Scientist: The target is the Tol-pal system protein YbgF from Hyphomicrobiales: MATLPPGGGPKDQYDLGYGYVLRKDYPLAEQTFRDFLRRYPGDRLALDAQYWLGESLFLQKNFREAADAFLVLTQKAGTNPKGADAFLRLGQSLAALNQKDMACASFAQVGARYPRASVNVKQAVEREQKRVHCL

The starting nanobody, numbered sequentially along its chain, is: EVQLVESGGGLVQPGGSLRLSCAASGFNFDLYYMSWVRQAPGKGLEWVATINQNGGKTDYVDSVKGRFTISRDNAKKSLYLQMNSLRAEDTAVYYCARIKLKDDPPDYRGQGTLVTVSS

Co-folded model of the target and the binder:
């Protein structure tokens, strides 16, 4: 169980989880960010923690749970730029689950909701839309 | 929180028409397949119609084909069922339902709206 170090709060729990991401210990990153979100659901880092939870699940190829995590993030992100990344990863997770129509709907949301998304994200969306045959 | 609120039910004579609405909130409506299901008095739930995310694919139970039309307006977060040529056997409580993944059962259902088709 990934727990706070002595004297820790939301920032320390987040930094612990992010440390596991940097070391590519995705199971511990997942556990640490789940604990963060359980303990600090209203914290200013909650959107970032939700993103890394989803990413950790995705990199473990746990696509059902990754899709669930990114769905939550898309719902809460509003104008936060991580929303674009969330819709891209959600689409990729859904495609891996053979959910083509929902994957395509997710990819389309990037252009519709995040016109200022990075060129890299927009290009990744286009590649994914071609790969999945969304047209 | 996910909410689905149906409206537009009522009493109508055979051969009449009604339009049901479902207002959705608390989730990314545009991502989901949506369905209408119904429950006739004393009977189980019956699937009526399903629509995909952009409205490009629809499907209906045979008994309503040609008479009912499912549609959606994603800008208004709303689902609709146009019911024409109503028959007594269409009498039921109609529910709006959300489908998370295409092969999953519905994960949320509204409170329903009553349609009574009677002479």

Colleague: All structures and binding effects here are computed predictions, not measurements.

Scientist: What happens with the binder's Leu31 to His, Gln53 to Lys and Leu101 to Met, one swap in each CDR?

Colleague: Predicted binding is sharply reduced, with no reliable pose. Leu31 normally rests against the target's Phe87, Ala105 and Ser106, a patch that may suit polar histidine poorly, though the other swaps also alter contact residues.

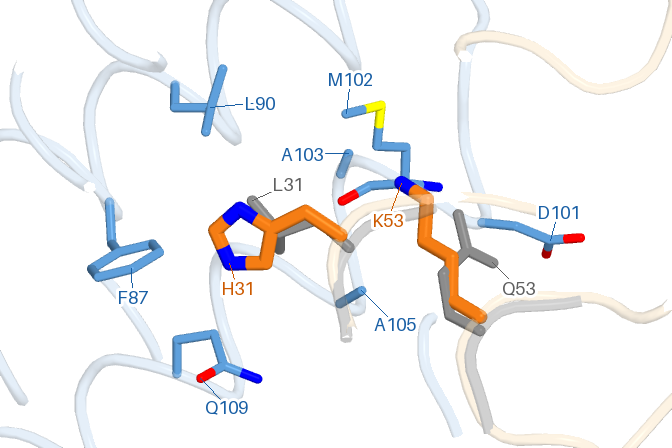
Leu31 to His and Gln53 to Lys are overlaid on the starting pose near target Phe87 and Asp101, with old side chains gray, new ones orange and target residues blue. Each close-up shows one of several predicted models, with close polar atoms joined by dashes; the text counts only contacts that most of the models share.

Scientist: And Leu31 to Ile with Asp104 to Ser?

Colleague: Predicted binding is again greatly reduced, and the placement is uncertain. Isoleucine keeps position 31 hydrophobic, but serine cannot replace Asp104's salt bridge from CDR3 to the target's Arg64. That loss is a plausible cause.

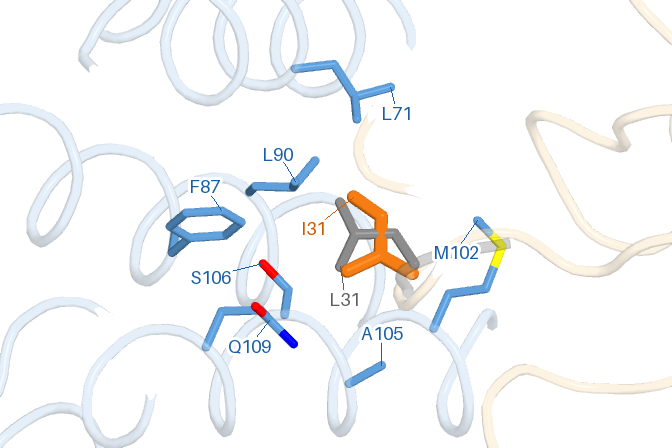
Leu31 to Ile is shown with target Phe87, Ala105 and Ser106.

Scientist: What about Phe27 to Thr and Gln53 to His?

Colleague: Predicted binding is essentially unchanged, so the start remains the incumbent. Either residue at 27 only grazes the target's Gln75. His53 keeps glutamine's contacts with target Asp101 and Ala105 but loses Met102. Elsewhere, the binder's Asp30 and Leu31 engage target Gln109, and Tyr32 settles against target Leu71, for no net benefit.

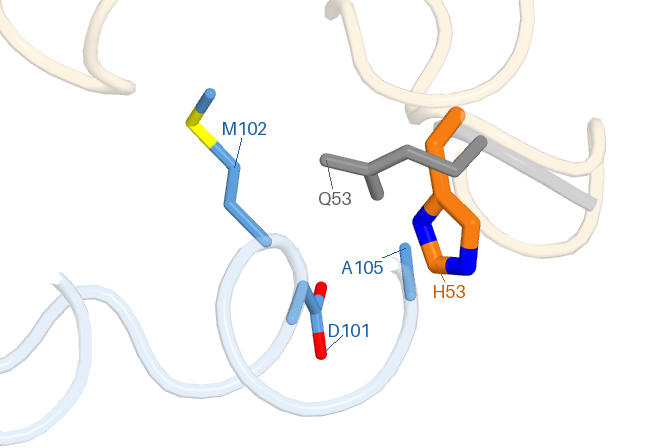
Gln53 to His is shown with target Asp101, Met102 and Ala105.

Scientist: The next step has Phe27 to Ile, Asn28 to Ser, Leu31 to Lys and Asp104 to Leu.

Colleague: These leave predicted binding much reduced, without a dependable pose. Shorter serine may miss Asn28's hydrogen bonds to target Thr74 and Arg113. Lysine brings charge to a largely nonpolar patch, and leucine cannot form the bridge to target Arg64.

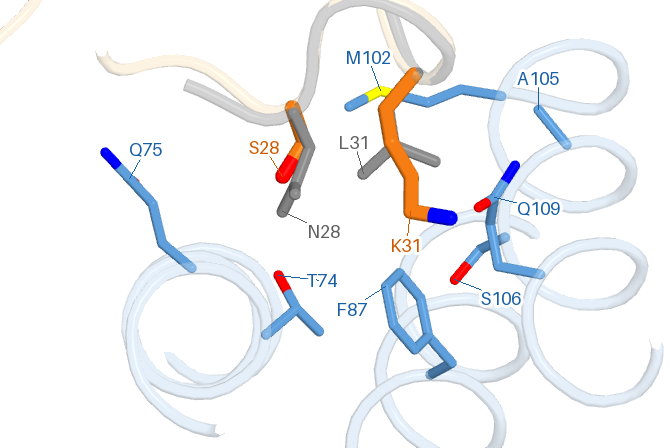
Leu31 to Lys and Asn28 to Ser are overlaid on the incumbent's pose near target Thr74 and Phe87.

Scientist: How about Phe27 to Tyr, Tyr32 to His, Asn52 to Asp and Leu101 to Asp?

Colleague: Predicted binding is strongly reduced, and the new contacts are unclear. The first three positions originally make only glancing contact, whereas Leu101 lies against target Arg64 and Gln99. Aspartate may sacrifice that packing, and Asp52 could repel the target's Asp101.

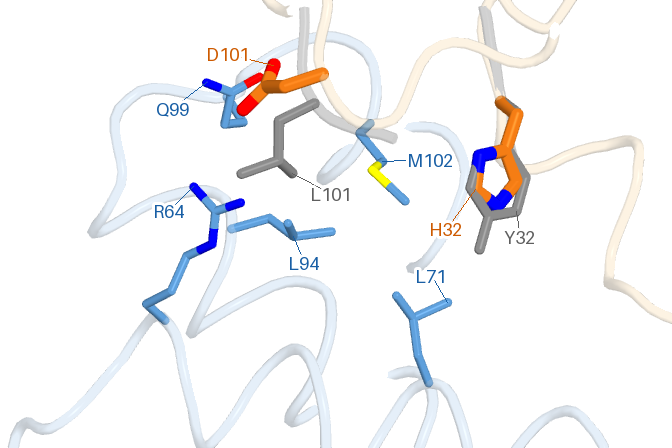
Leu101 to Asp and Tyr32 to His are overlaid on the incumbent's pose near target Arg64, Leu71 and Gln99.

Scientist: And Tyr32 to Phe, Asn54 to Asp, Lys102 to Pro and Asp103 to Asn?

Colleague: The reduction in predicted binding is large, and no clear pose emerges. Of these residues, only Lys102 has a firm contact, a backbone hydrogen bond to target Gln99. Proline lacks an amide hydrogen and restricts the backbone, so it may distort CDR3.

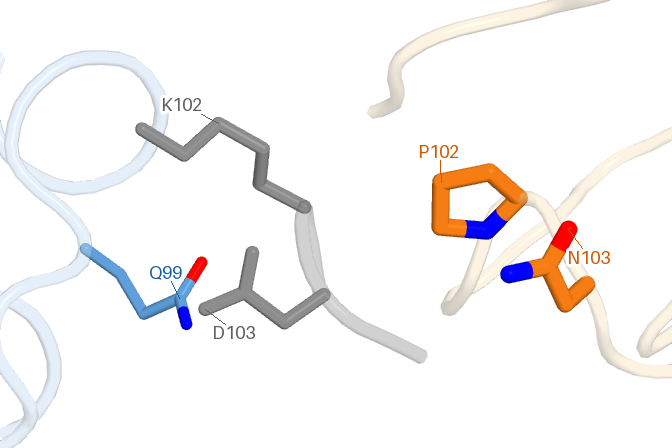
Lys102 to Pro and Asp103 to Asn are overlaid on the incumbent's pose near target Gln99.

Scientist: What comes of Phe27 to Tyr, Leu31 to Thr, Tyr32 to Phe and Asp104 to Leu?

Colleague: Predicted binding is heavily reduced, with the binder's position unresolved. Threonine offers target Phe87 less nonpolar surface than leucine does, and target Arg64 loses its acidic partner. Either could contribute.

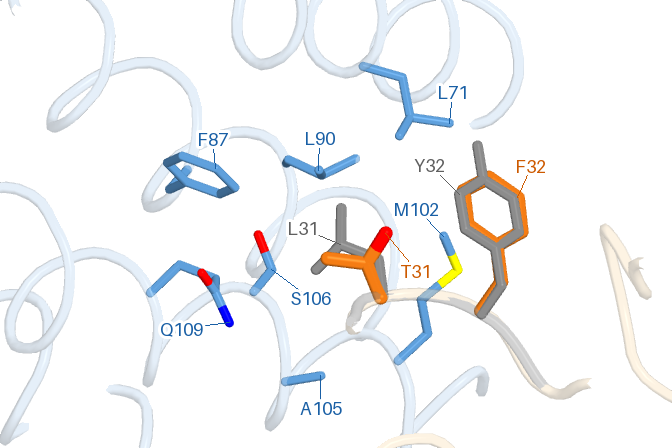
Leu31 to Thr and Tyr32 to Phe are overlaid on the incumbent's pose near target Leu71 and Phe87.

Scientist: And Leu31 to Phe, Leu101 to Met and Asp104 to Glu?

Colleague: Predicted binding is reduced, though less severely, and the pose is doubtful. Hydrophobicity and charge are preserved, which suggests shape matters too. A ring may crowd the patch at target Phe87, or the longer acid may meet target Arg64 awkwardly.

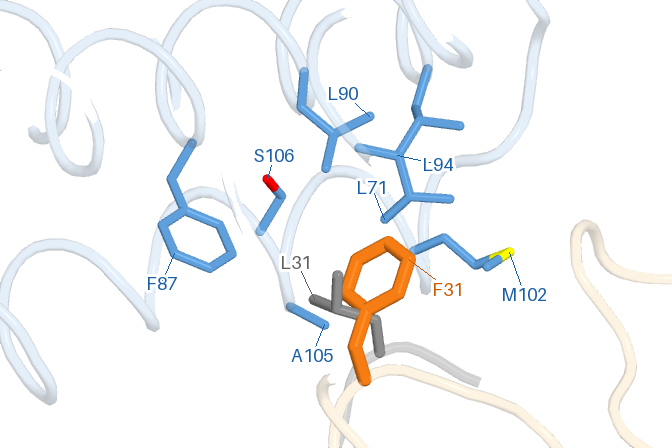
Leu31 to Phe is shown with target Phe87, Leu90 and Met102.

Scientist: Within CDR3, what do Lys100 to Leu and Leu101 to Trp do?

Colleague: They greatly reduce predicted binding and leave no trustworthy pose. Leucine cannot keep Lys100's salt bridge to target Asp68, and tryptophan may be too bulky for Leu101's place beside target Arg64 and Gln99.

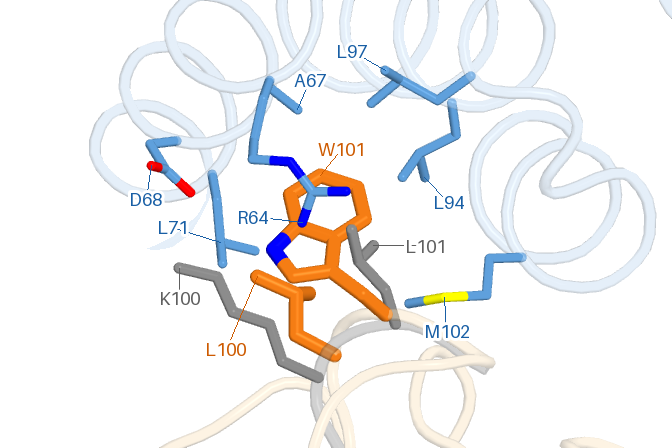
Leu101 to Trp and Lys100 to Leu are shown with target Arg64, Asp68 and Leu71.

Scientist: Next come Asp30 to Thr, Tyr32 to Leu, Gln53 to Arg and Lys102 to Asn.

Colleague: Predicted binding is markedly reduced. Arginine might fit poorly where Gln53 meets target Asp101, Met102 and Ala105, but without a credible new pose, the contacts don't explain this result.

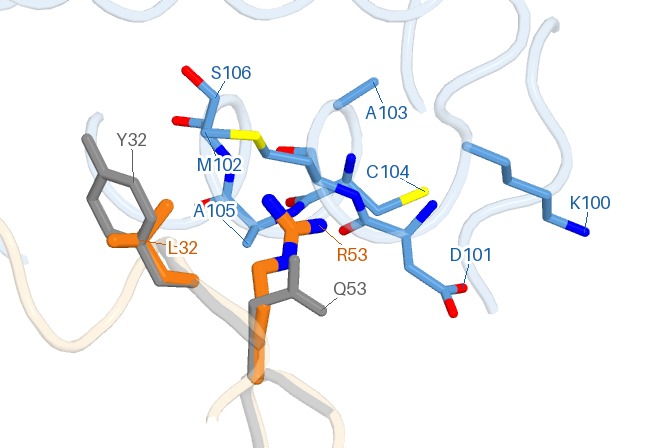
Gln53 to Arg and Tyr32 to Leu are overlaid on the incumbent's pose near target Asp101, Met102 and Ala105.

Scientist: What about Leu31 to Asp with Asn52 to Lys?

Colleague: The pair reduces predicted binding steeply, and the placement is unreliable. Burying a carboxylate near target Phe87 is probably costly, although lysine also adds bulk where Asn52 skims target Asp101.

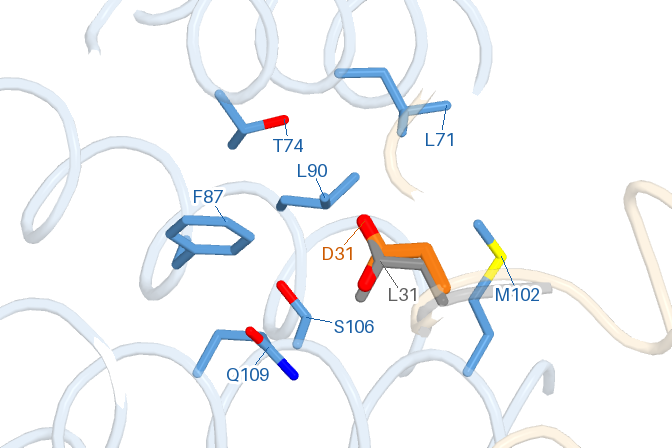
Leu31 to Asp is overlaid on the incumbent's pose near target Phe87, Leu90 and Ser106.

Scientist: And Asn28 to Asp, Asp30 to Ser, Tyr32 to Phe and Asn54 to Asp?

Colleague: Predicted binding stays about level. Asp28 trades hydrogen bonds to target Thr74 and Arg113 for a salt bridge with Arg113 and contact with Phe87. Ser30 hydrogen-bonds to target Gln109, and Phe32 leans on target Leu71. Position 54 still has no lasting contact, and Gln53 loses target Ala105. The gains and losses may cancel.

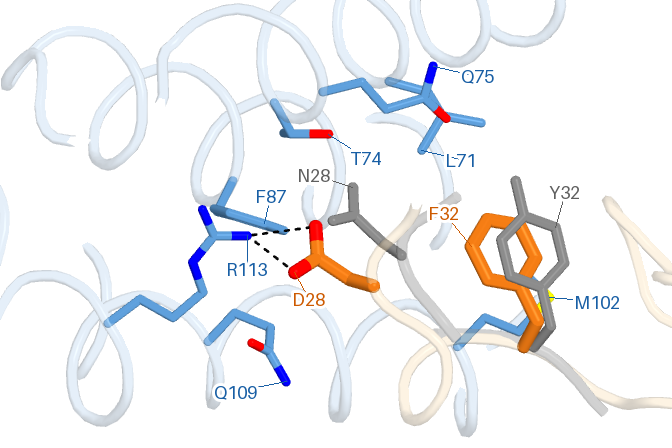
Asn28 to Asp and Tyr32 to Phe are shown with target Leu71, Phe87 and Arg113.

Scientist: How do Phe27 to Arg, Tyr32 to His, Tyr33 to Phe and Lys57 to Asp fare?

Colleague: Predicted binding is far lower than for the start, still the incumbent, and no pose is convincing. The target's Asp101 loses both Tyr33's hydrogen-bonding hydroxyl and its salt bridge partner, Lys57 in CDR2. An acid at 57 probably repels it as well.

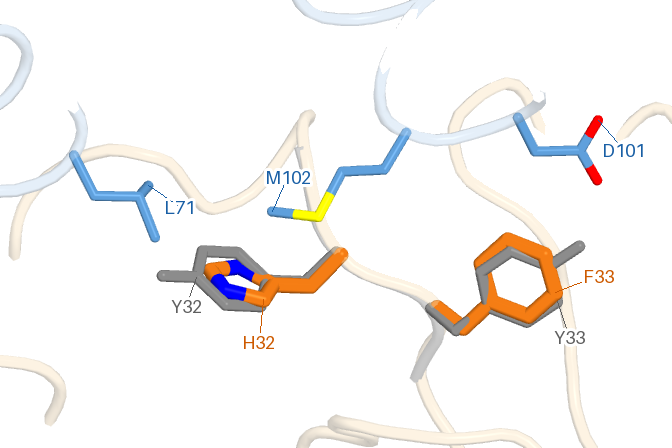
Tyr33 to Phe and Tyr32 to His are overlaid on the incumbent's pose near target Leu71, Asp101 and Met102.

Scientist: What about Asn28 to Ile with Tyr32 to Phe?

Colleague: Predicted binding is improved, and this becomes the incumbent. Ile28 replaces hydrogen bonding with packing against target Thr74, Phe87 and Arg113. Phe32 sits against target Leu71 and Met102, which tyrosine only brushed. This surface seems to favor nonpolar contact from CDR1, though neither swap is tested alone.

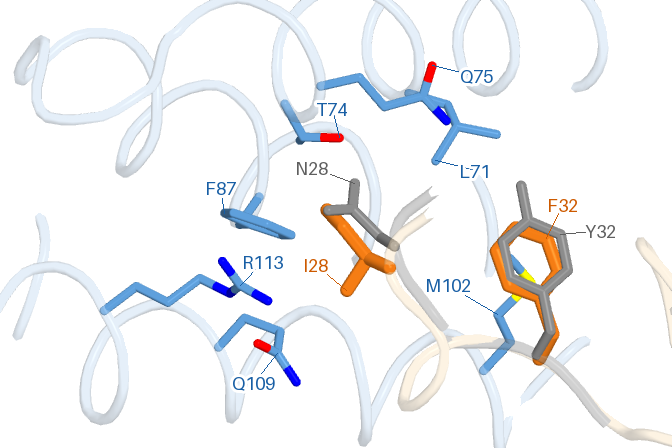
Asn28 to Ile and Tyr32 to Phe are shown with target Leu71, Thr74, Phe87 and Arg113.

Scientist: From there, what of Tyr33 to Glu, Lys100 to Arg and Lys102 to Leu?

Colleague: Together they improve predicted binding, and all three carry forward. Arg100 keeps the salt bridge to target Asp68 and also reaches Leu71. Leu102 rests on target Gln99, while its backbone hydrogen bond shifts to target Arg64. The binder's Leu101 moves from target Gln99 to Asp68 and Met102. Glu33 loses tyrosine's hold on target Asp101, but Asn52 gains a hydrogen bond there. The added CDR3 packing may outweigh the loss at 33.

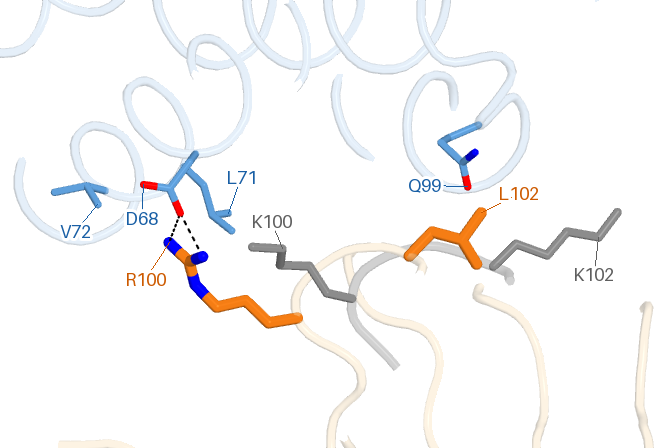
Lys100 to Arg and Lys102 to Leu are shown with target Asp68, Leu71 and Gln99.

Scientist: And Leu31 to Ile, Glu33 to Tyr, Gln53 to Pro and Leu102 to Lys?

Colleague: Predicted binding is improved again, giving a new incumbent. Restored Tyr33 hydrogen-bonds to target Asp101 and lies against it and Met102, plausibly a better match than acid facing acid. Ile31 keeps target Ala105 and Ser106 and exchanges Met102 for Gln109, so isoleucine is acceptable here despite its earlier showing alongside Ser104. Pro53 retains glutamine's contacts. Lys102's backbone bond returns to target Gln99, and Leu101 regains that residue while leaving target Asp68. Possible costs are that Arg100 loses target Leu71 and the binder's framework Lys77 approaches the like-charged target Arg113.

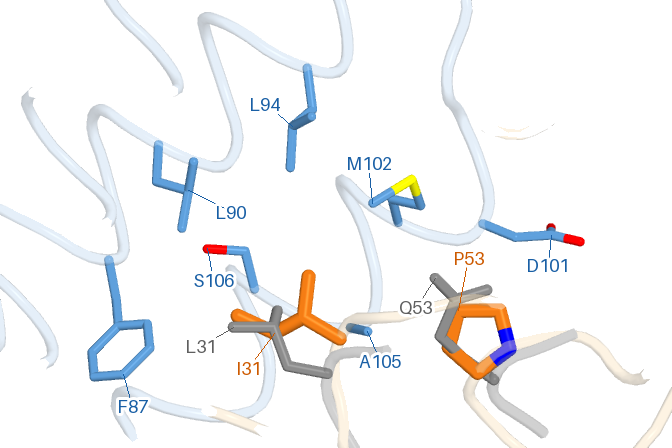
Leu31 to Ile and Gln53 to Pro are shown with target Asp101, Met102, Ala105 and Ser106.

Scientist: What about Asp30 to Ile, Phe32 to Val, Arg100 to Lys and Asp104 to Arg?

Colleague: Predicted binding is sharply reduced, with no reliable pose, so the incumbent stays. Arg104 would face target Arg64 with a like charge in place of a salt bridge, and valine may fall short of target Leu71. Asp30 made little contact, and lysine at 100 bridged to target Asp68 earlier, so those swaps seem less likely causes.

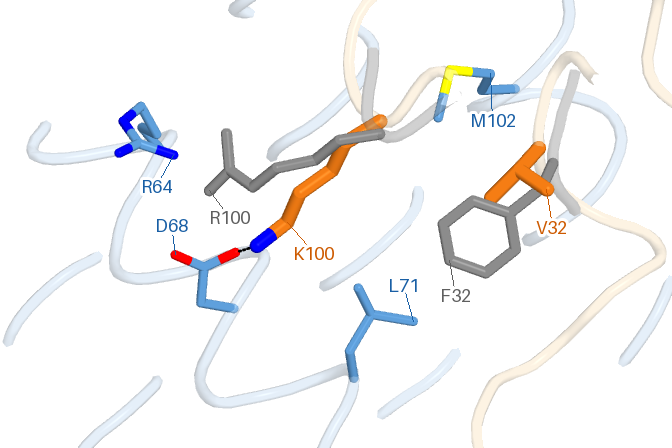
Arg100 to Lys and Phe32 to Val are shown with target Arg64, Asp68 and Leu71.

Scientist: Which design is best overall?

Colleague: The one that differs from the start by Asn28 to Ile, Leu31 to Ile, Tyr32 to Phe, Gln53 to Pro and Lys100 to Arg. Its predicted binding is greatly improved, with a confidently modelled interface. Its sequence is: EVQLVESGGGLVQPGGSLRLSCAASGFIFDIFYMSWVRQAPGKGLEWVATINPNGGKTDYVDSVKGRFTISRDNAKKSLYLQMNSLRAEDTAVYYCARIRLKDDPPDYRGQGTLVTVSS

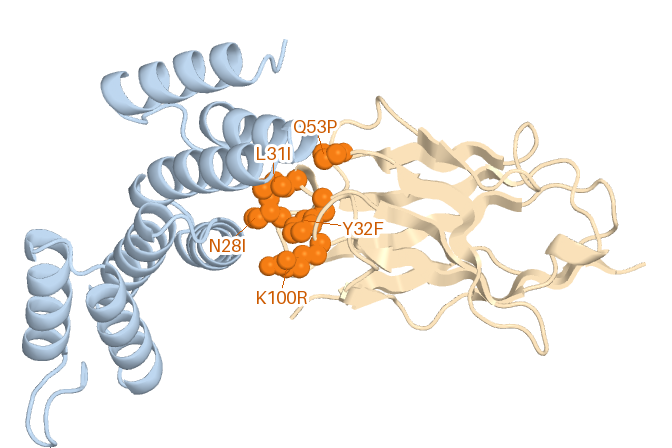
The whole final complex is shown with the target pale blue, the binder pale orange and the side chains that differ from the start as orange spheres.

Scientist: So what does this target want from a binder?

Colleague: The predictions favor a nonpolar CDR1 face: isoleucine at 28 against target Phe87 and Arg113, leucine or isoleucine at 31 against target Ala105 and Ser106, and phenylalanine at 32 against target Leu71. Around the target's Asp101, they favor hydrogen bonds from Tyr33 and Asn52 and a positive charge at 57, while position 53 accepts proline, glutamine or histidine. In CDR3, they favor a basic residue at 100 for target Asp68, leucine at 101, a backbone at 102 free to hydrogen-bond, and aspartate at 104 for target Arg64.

They disfavor polar, charged or aromatic residues at 31, proline at 102, replacing Leu101, and removing or reversing the charges at 57, 100 and 104. Because the swaps come in groups, each of these preferences is an inference.